The target was a DUF6683 family protein from Brevundimonas diminuta, possibly a single domain of it.

Target sequence: MDARSVSVADFIERTAGREAAERTRSAFQSGDPIASWAGIVREDGLRTGDLADAMAAYWILNWIMANQGDNNRTQALAVRDQVRGVIGGSPAVARLGDAGRQEMAEVLMLNFLVQQATYVDAMQRGDQAMMRRLGDAAVARFRNEMGVDLRRLQLTDAGLVSAS

Starting minibinder sequence: DSKELLSKMVDKLKDRAEDAYKKGKISKELFDAVKEFYKYAKSHDPDEIDPNDIFFYKFIFLVLIQ

The two are predicted to dock like this:
Amino acid sequence: MDARSVSVADFIERTAGREAAERTRSAFQSGDPIASWAGIVREDGLRTGDLADAMAAYWILNWIMANQGDNNRTQALAVRDQVRGVIGGSPAVARLGDAGRQEMAEVLMLNFLVQQATYVDAMQRGDQAMMRRLGDAAVARFRNEMGVDLRRLQLTDAGLVSAS
Amino acid sequence: DSKELLSKMVDKLKDRAEDAYKKGKISKELFDAVKEFYKYAKSHDPDEIDPNDIFFYKFIFLVLIQ
Repeated sequence: MDARSVSVADFIERTAGREAAERTRSAFQSGDPIASWAGIVREDGLRTGDLADAMAAYWILNWIMANQGDNNRTQALAVRDQVRGVIGGSPAVARLGDAGRQEMAEVLMLNFLVQQATYVDAMQRGDQAMMRRLGDAAVARFRNEMGVDLRRLQLTDAGLVSAS
Repeated sequence: DSKELLSKMVDKLKDRAEDAYKKGKISKELFDAVKEFYKYAKSHDPDEIDPNDIFFYKFIFLVLIQ
């Protein structure tokens, strides 16, 4: 979380504004990348203490990369509610306990930060080839591991739904 | 087919979780939770496994490969 974390904070400033970048830079310098994540998703209403929120943020970021799209707060909270519906019924998630769920949420947040910074950097440089490569990687990742094609999903006020 | 697919999935999950644990990316407690799911999935038919557990652990794969 050293030099790479500082580089990530610099790129966040260019896309999410100075306030978000300053929080990210401070958190990485203090070793608090969770505060960085919170700053990036604050407008979406997602919280650091909720596994479903971390999962939703990660899914939405990958959908954005796959489709070169964007989201709003209503859509982000709708995806969180979709995830809550699934993991709220999971005995495996229940057995993790509060600490295990928070640890998993933090793993998701760290992965989000790396991917988000890489995509934002490509976008700011106008690097269309890198943006396509990152989107293709997101599609492959979700197809291979989840059996889900991100490019056949649409992000709506009801969450992620089949495009046709 | 679905039994073979589940077996491959949980093998991959356990291997990735072990690697993450050895690298200090996840705690022993989280790795132990994955191993308990692995044992359970190996001793049951796919249709006995809660589909929400399958969704959750498939989602875990996304971040354990980074």

All structures and outcomes here were computed rather than measured, and real binding may differ.

The first variant, S27→T in a binder loop, was a poorer predicted binder than the starting design. Threonine kept serine's hydrogen bonds to target E103 and added packing against it, so the contacts did not explain the decline.

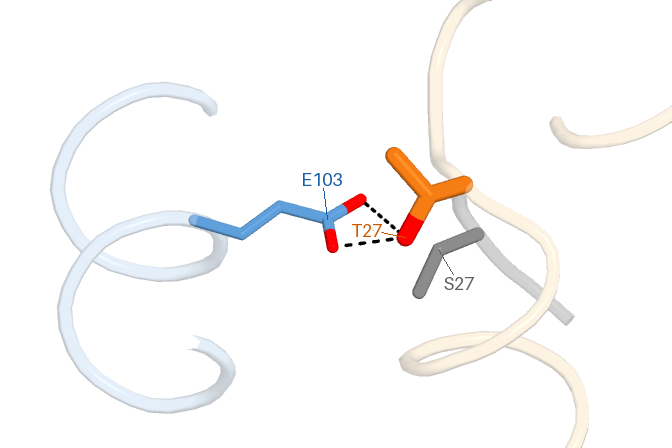
Binder S27→T beside target E103, with the old side chain in gray, the new one in orange and target residues in blue. In every panel, a dashed line is a polar contact in that particular model; only those that persist from model to model count as bonds in the text.

With I60→R in the binder's third helix, the modelled interface deteriorated sharply. Isoleucine had rested against target M104, whereas the arginine variant could not be placed reliably. A long, charged side chain was probably ill suited to this nonpolar surface.

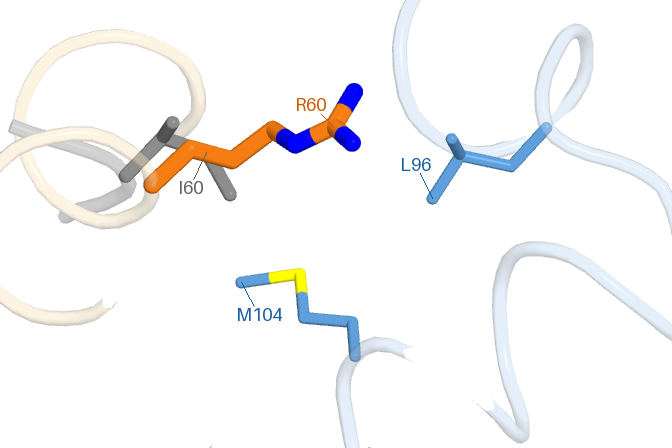
Binder I60→R with target L96 and M104.

F59→L, in the same helix, scored far below the starting design. Phenylalanine had contacted target M55, Y58, W59, L108 and M146, and leucine retained all but W59. Binder F56 also lost target L51 and M55, although binder Q66 gained target F11. Leucine may have been too short to fill this hydrophobic site.

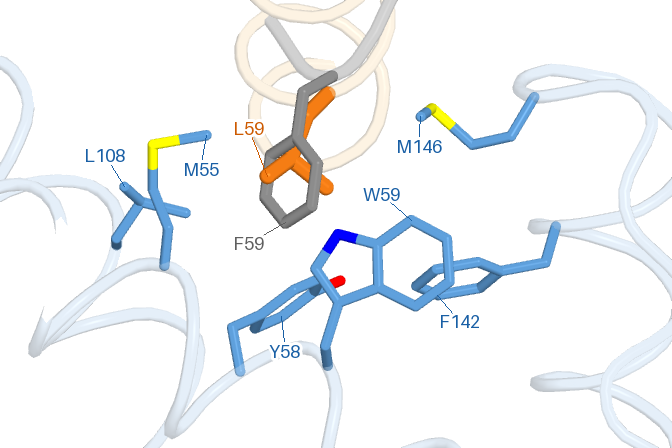
Binder F59→L among target M55, Y58, W59, L108, F142 and M146.

D53→F made the binder much less likely to bind, by the model. The aspartate, early in the third helix, had hydrogen-bonded to target S90 and the backbone of A92. A phenyl ring cannot make those bonds, which may be why no dependable binding arrangement emerged.

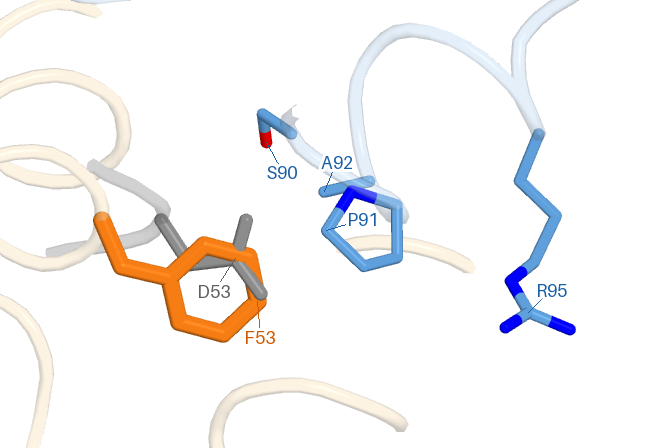
Binder D53→F near target S90, P91, A92 and R95.

L62→Y, later in that helix, was predicted to destabilize the complex greatly. Leucine had sat among target Y58, R141, F142, E145 and M146. Tyrosine added hydrogen bonds to Y58 and R141 but lost M146, while binder F56 lost target M55 and binder V63 lost target N111. The larger ring may have disturbed the seating of the helix.

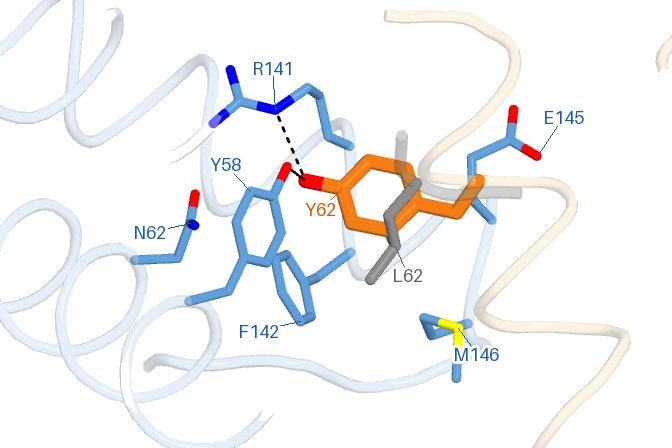
Binder L62→Y with target Y58, N62, R141, F142, E145 and M146.

D53→G gave a far poorer predicted binder. Glycine only grazed target S90, A92 and V93, without the aspartate's hydrogen bonds. Binder N52 lost target G89 and S90, though binder F37 gained target A92. Together with the phenylalanine result, this suggested that position 53 needed a hydrogen-bond acceptor.

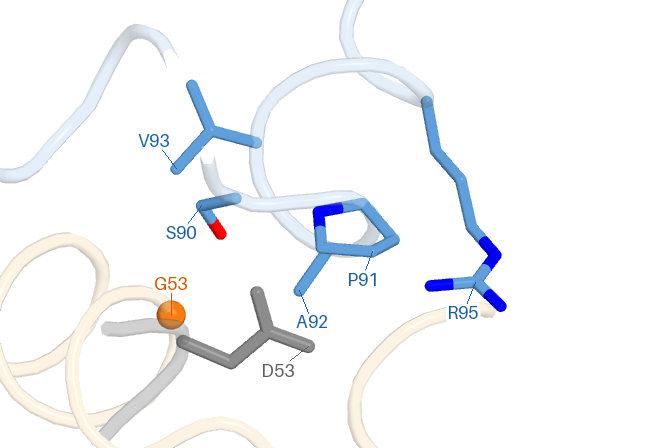
Binder D53→G near target S90, P91, A92, V93 and R95.

The loop mutation I26→N scored far below the starting design. Isoleucine had only brushed target E103 and V107, and asparagine brushed E103 alone. The salt bridge from binder K12 to target E145 also disappeared. With so little direct contact, isoleucine may have mattered mainly by supporting the binder's own fold.

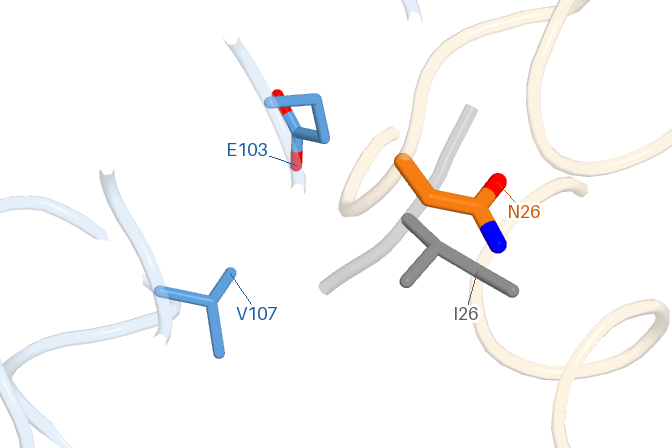
Binder I26→N beside target E103 and V107.

Under S27→V + K58→Q + L62→Y, the modelled interface deteriorated severely, and the binder's placement became uncertain. Valine lacked the hydroxyl that serine had offered target E103, and glutamine replaced a third-helix lysine lying loosely by target E145 and M146. The tyrosine had already fared badly alone, but each mutation's share here could not be separated.

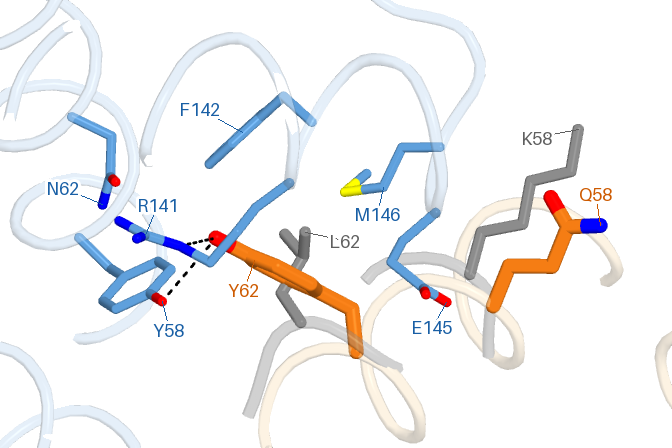
Binder L62→Y and K58→Q with target Y58, N62, R141, F142, E145 and M146.

L62→P was predicted to destabilize the complex. Of leucine's target partners, proline kept only M146. Binder F55 lost target W59 and M146, and the K12 salt bridge broke, while binder F59 gained target V148 and binder I60 gained target M55 and V86. Proline lacks a backbone amide hydrogen and may have distorted the helix, shifting its contacts.

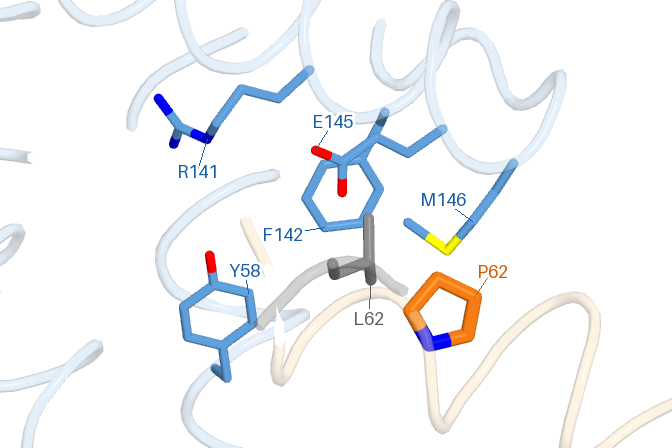
Binder L62→P among target Y58, R141, F142, E145 and M146.

By the model, F56→S was far less likely to bind. This third-helix phenylalanine had nestled against target L51, M55, V93 and L96, whereas serine made only glancing contact with V86, I87, S90 and V93. The small polar residue probably left a hydrophobic pocket unfilled.

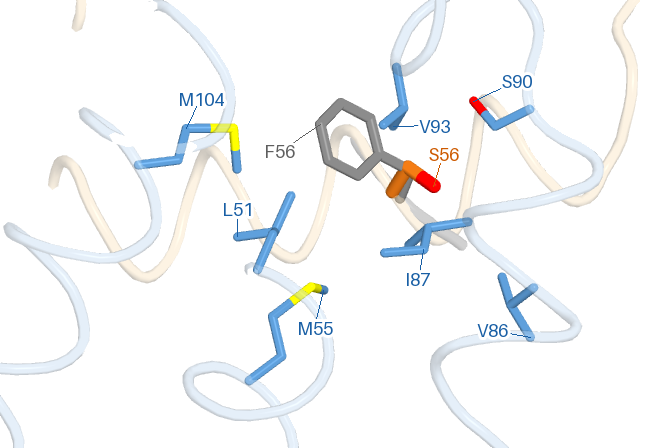
Binder F56→S with target L51, M55, V86, I87, S90, V93 and M104.

K58→Y was a much poorer predicted binder. Tyrosine packed against target M146, which lysine had scarcely reached, so the contacts offered no clear explanation. Losing a positive charge near target E145 was one possible cause.

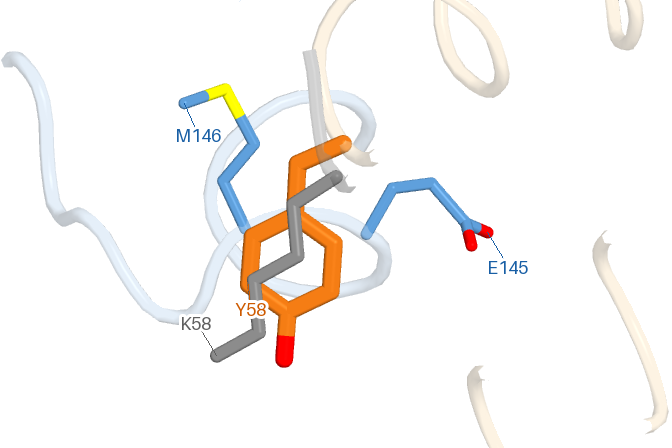
Binder K58→Y beside target E145 and M146.

I65→M, at the end of the third helix, scored about level with the starting design and was not kept. Methionine lay against target E145 instead of R141, and binder Q66 gained target F11. The exchange appeared to be roughly even.

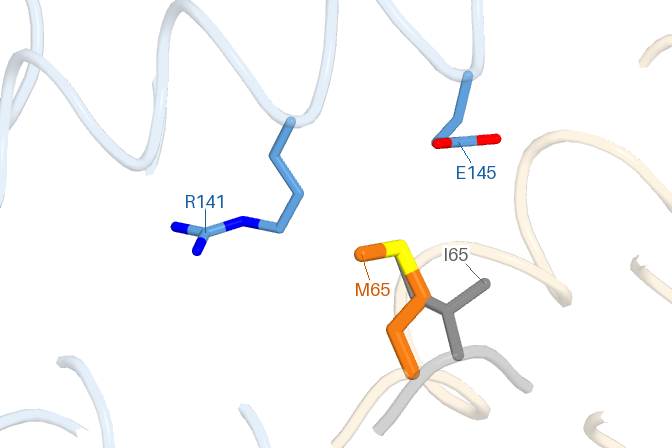
Binder I65→M with target R141 and E145.

With I60→V the modelled interface improved, and this variant became the best design so far. Valine leaned on target M104 just as isoleucine had, so the contacts left the gain unexplained. A compact nonpolar residue may have fitted more easily here, consistent with the result for arginine.

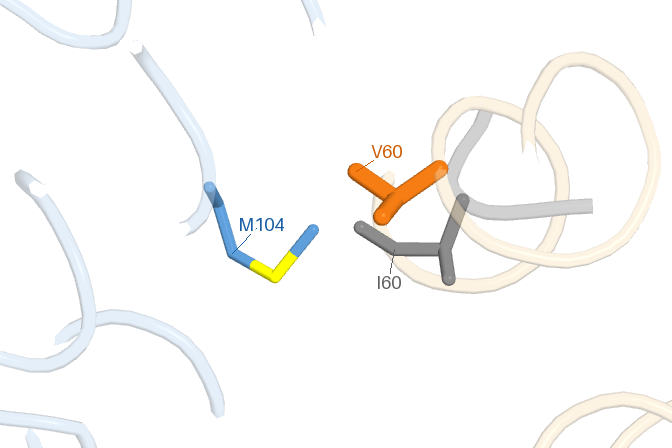
Binder I60→V against target M104.

N52→K + L62→I + V63→I, all in the third helix, scored far below the best design so far. Lysine kept asparagine's packing on target V86, G89 and S90. In the valine-bearing parent, binder L62 had contacted target E145 and binder V63 target Y58. Now I62 met target Y58 and F142, I63 met target M104 and V107, and binder F56 lost target M55. The helix seemed to have shifted, but no single mutation could be blamed.

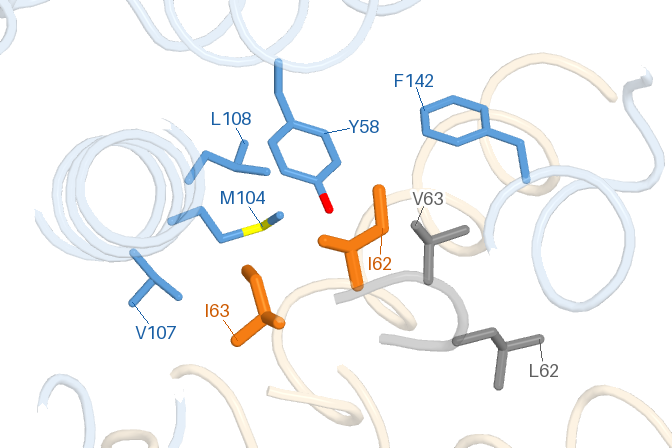
Binder L62→I and V63→I with target Y58, M104, V107, L108 and F142, the old binder laid onto the new pose.

F59→M was predicted to stabilize the complex and was carried forward alongside V60. Like leucine earlier, methionine gave up target L108 and kept M55, Y58 and M146, but it also retained W59. Its longer, flexible chain may have followed the pocket better. Binder D53 gained a salt bridge to target R95, while binder F55 and Q66 gained target M55 and F11, respectively.

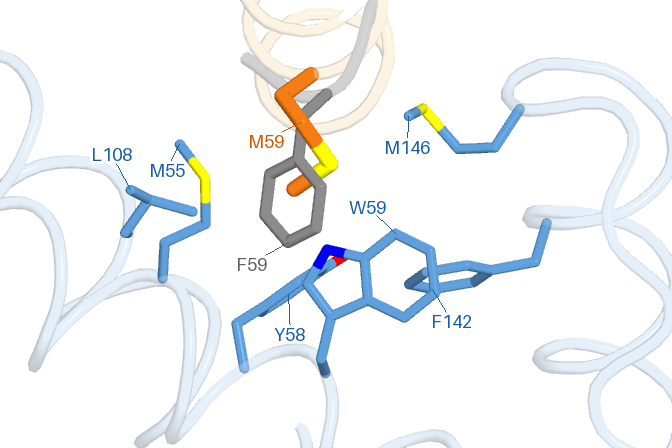
Binder F59→M among target M55, Y58, W59, L108, F142 and M146.

D50→N + F61→Y + V63→T yielded a better predicted binder than the best design so far, and all were kept. In the loop before the third helix, N50 stayed against target P91 and added a hydrogen bond to the G89 backbone, for which its amide can act as a donor. Y61 packed on target E145 as phenylalanine had. T63 retained target M104, V107, L108 and N111 but lost Y58. Binder N52 gained a hydrogen bond to the target V86 backbone, and binder Q66 gained bonds to target R14 and N111, while the D53 salt bridge disappeared. The new polar contacts may have helped, but no mutation was tested alone.

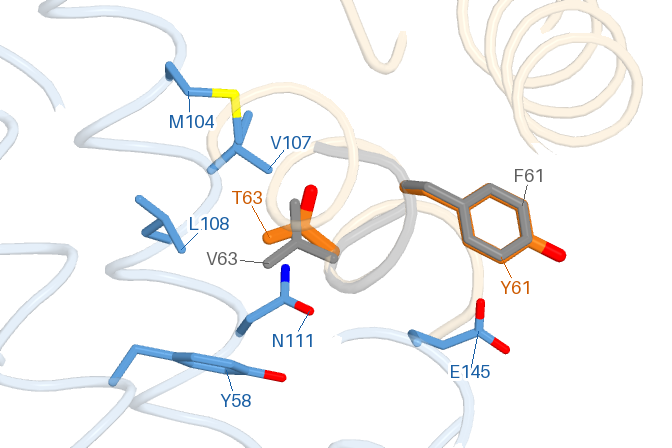
Binder V63→T and F61→Y with target Y58, M104, V107, L108, N111 and E145.

The best design overall carried D50→N + F59→M + I60→V + F61→Y + V63→T. It was a far better predicted binder than the starting design, and its interface was modelled with confidence.

Final sequence: DSKELLSKMVDKLKDRAEDAYKKGKISKELFDAVKEFYKYAKSHDPDEINPNDIFFYKMVYLTLIQ

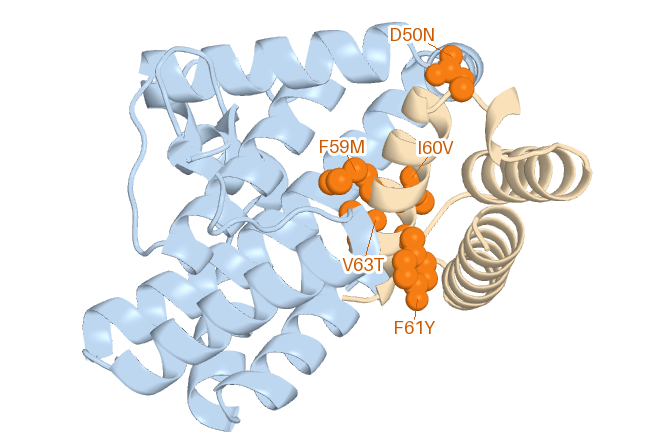
The whole final complex, with the target in pale blue, the binder in pale orange and side chains that differ from the start as orange spheres.

For this target, the predictions favored a binder helix with closely fitted hydrophobic side chains. These were a large ring at 56 against target M55, V93 and L96, a flexible methionine at 59 reaching target W59, a small valine at 60 on target M104, and leucine at 62 by target Y58 and F142. Binder F55 also packed into this surface, though it was never varied.

Around that core, the favored design placed polar groups: binder N50, N52 and D53 along the target's V86 to A92 stretch, S27 at target E103, K12 at target E145, and Q66 at target R14, N111 and Q115. The model also preferred keeping binder I26 and K58, despite their modest contacts. It disfavored arginine at 60, serine at 56, leucine at 59, tyrosine or proline at 62, and loss of the aspartate at 53. Extra contacts alone, as with T27, Y58 and Y62 on the binder, did not make a better predicted binder.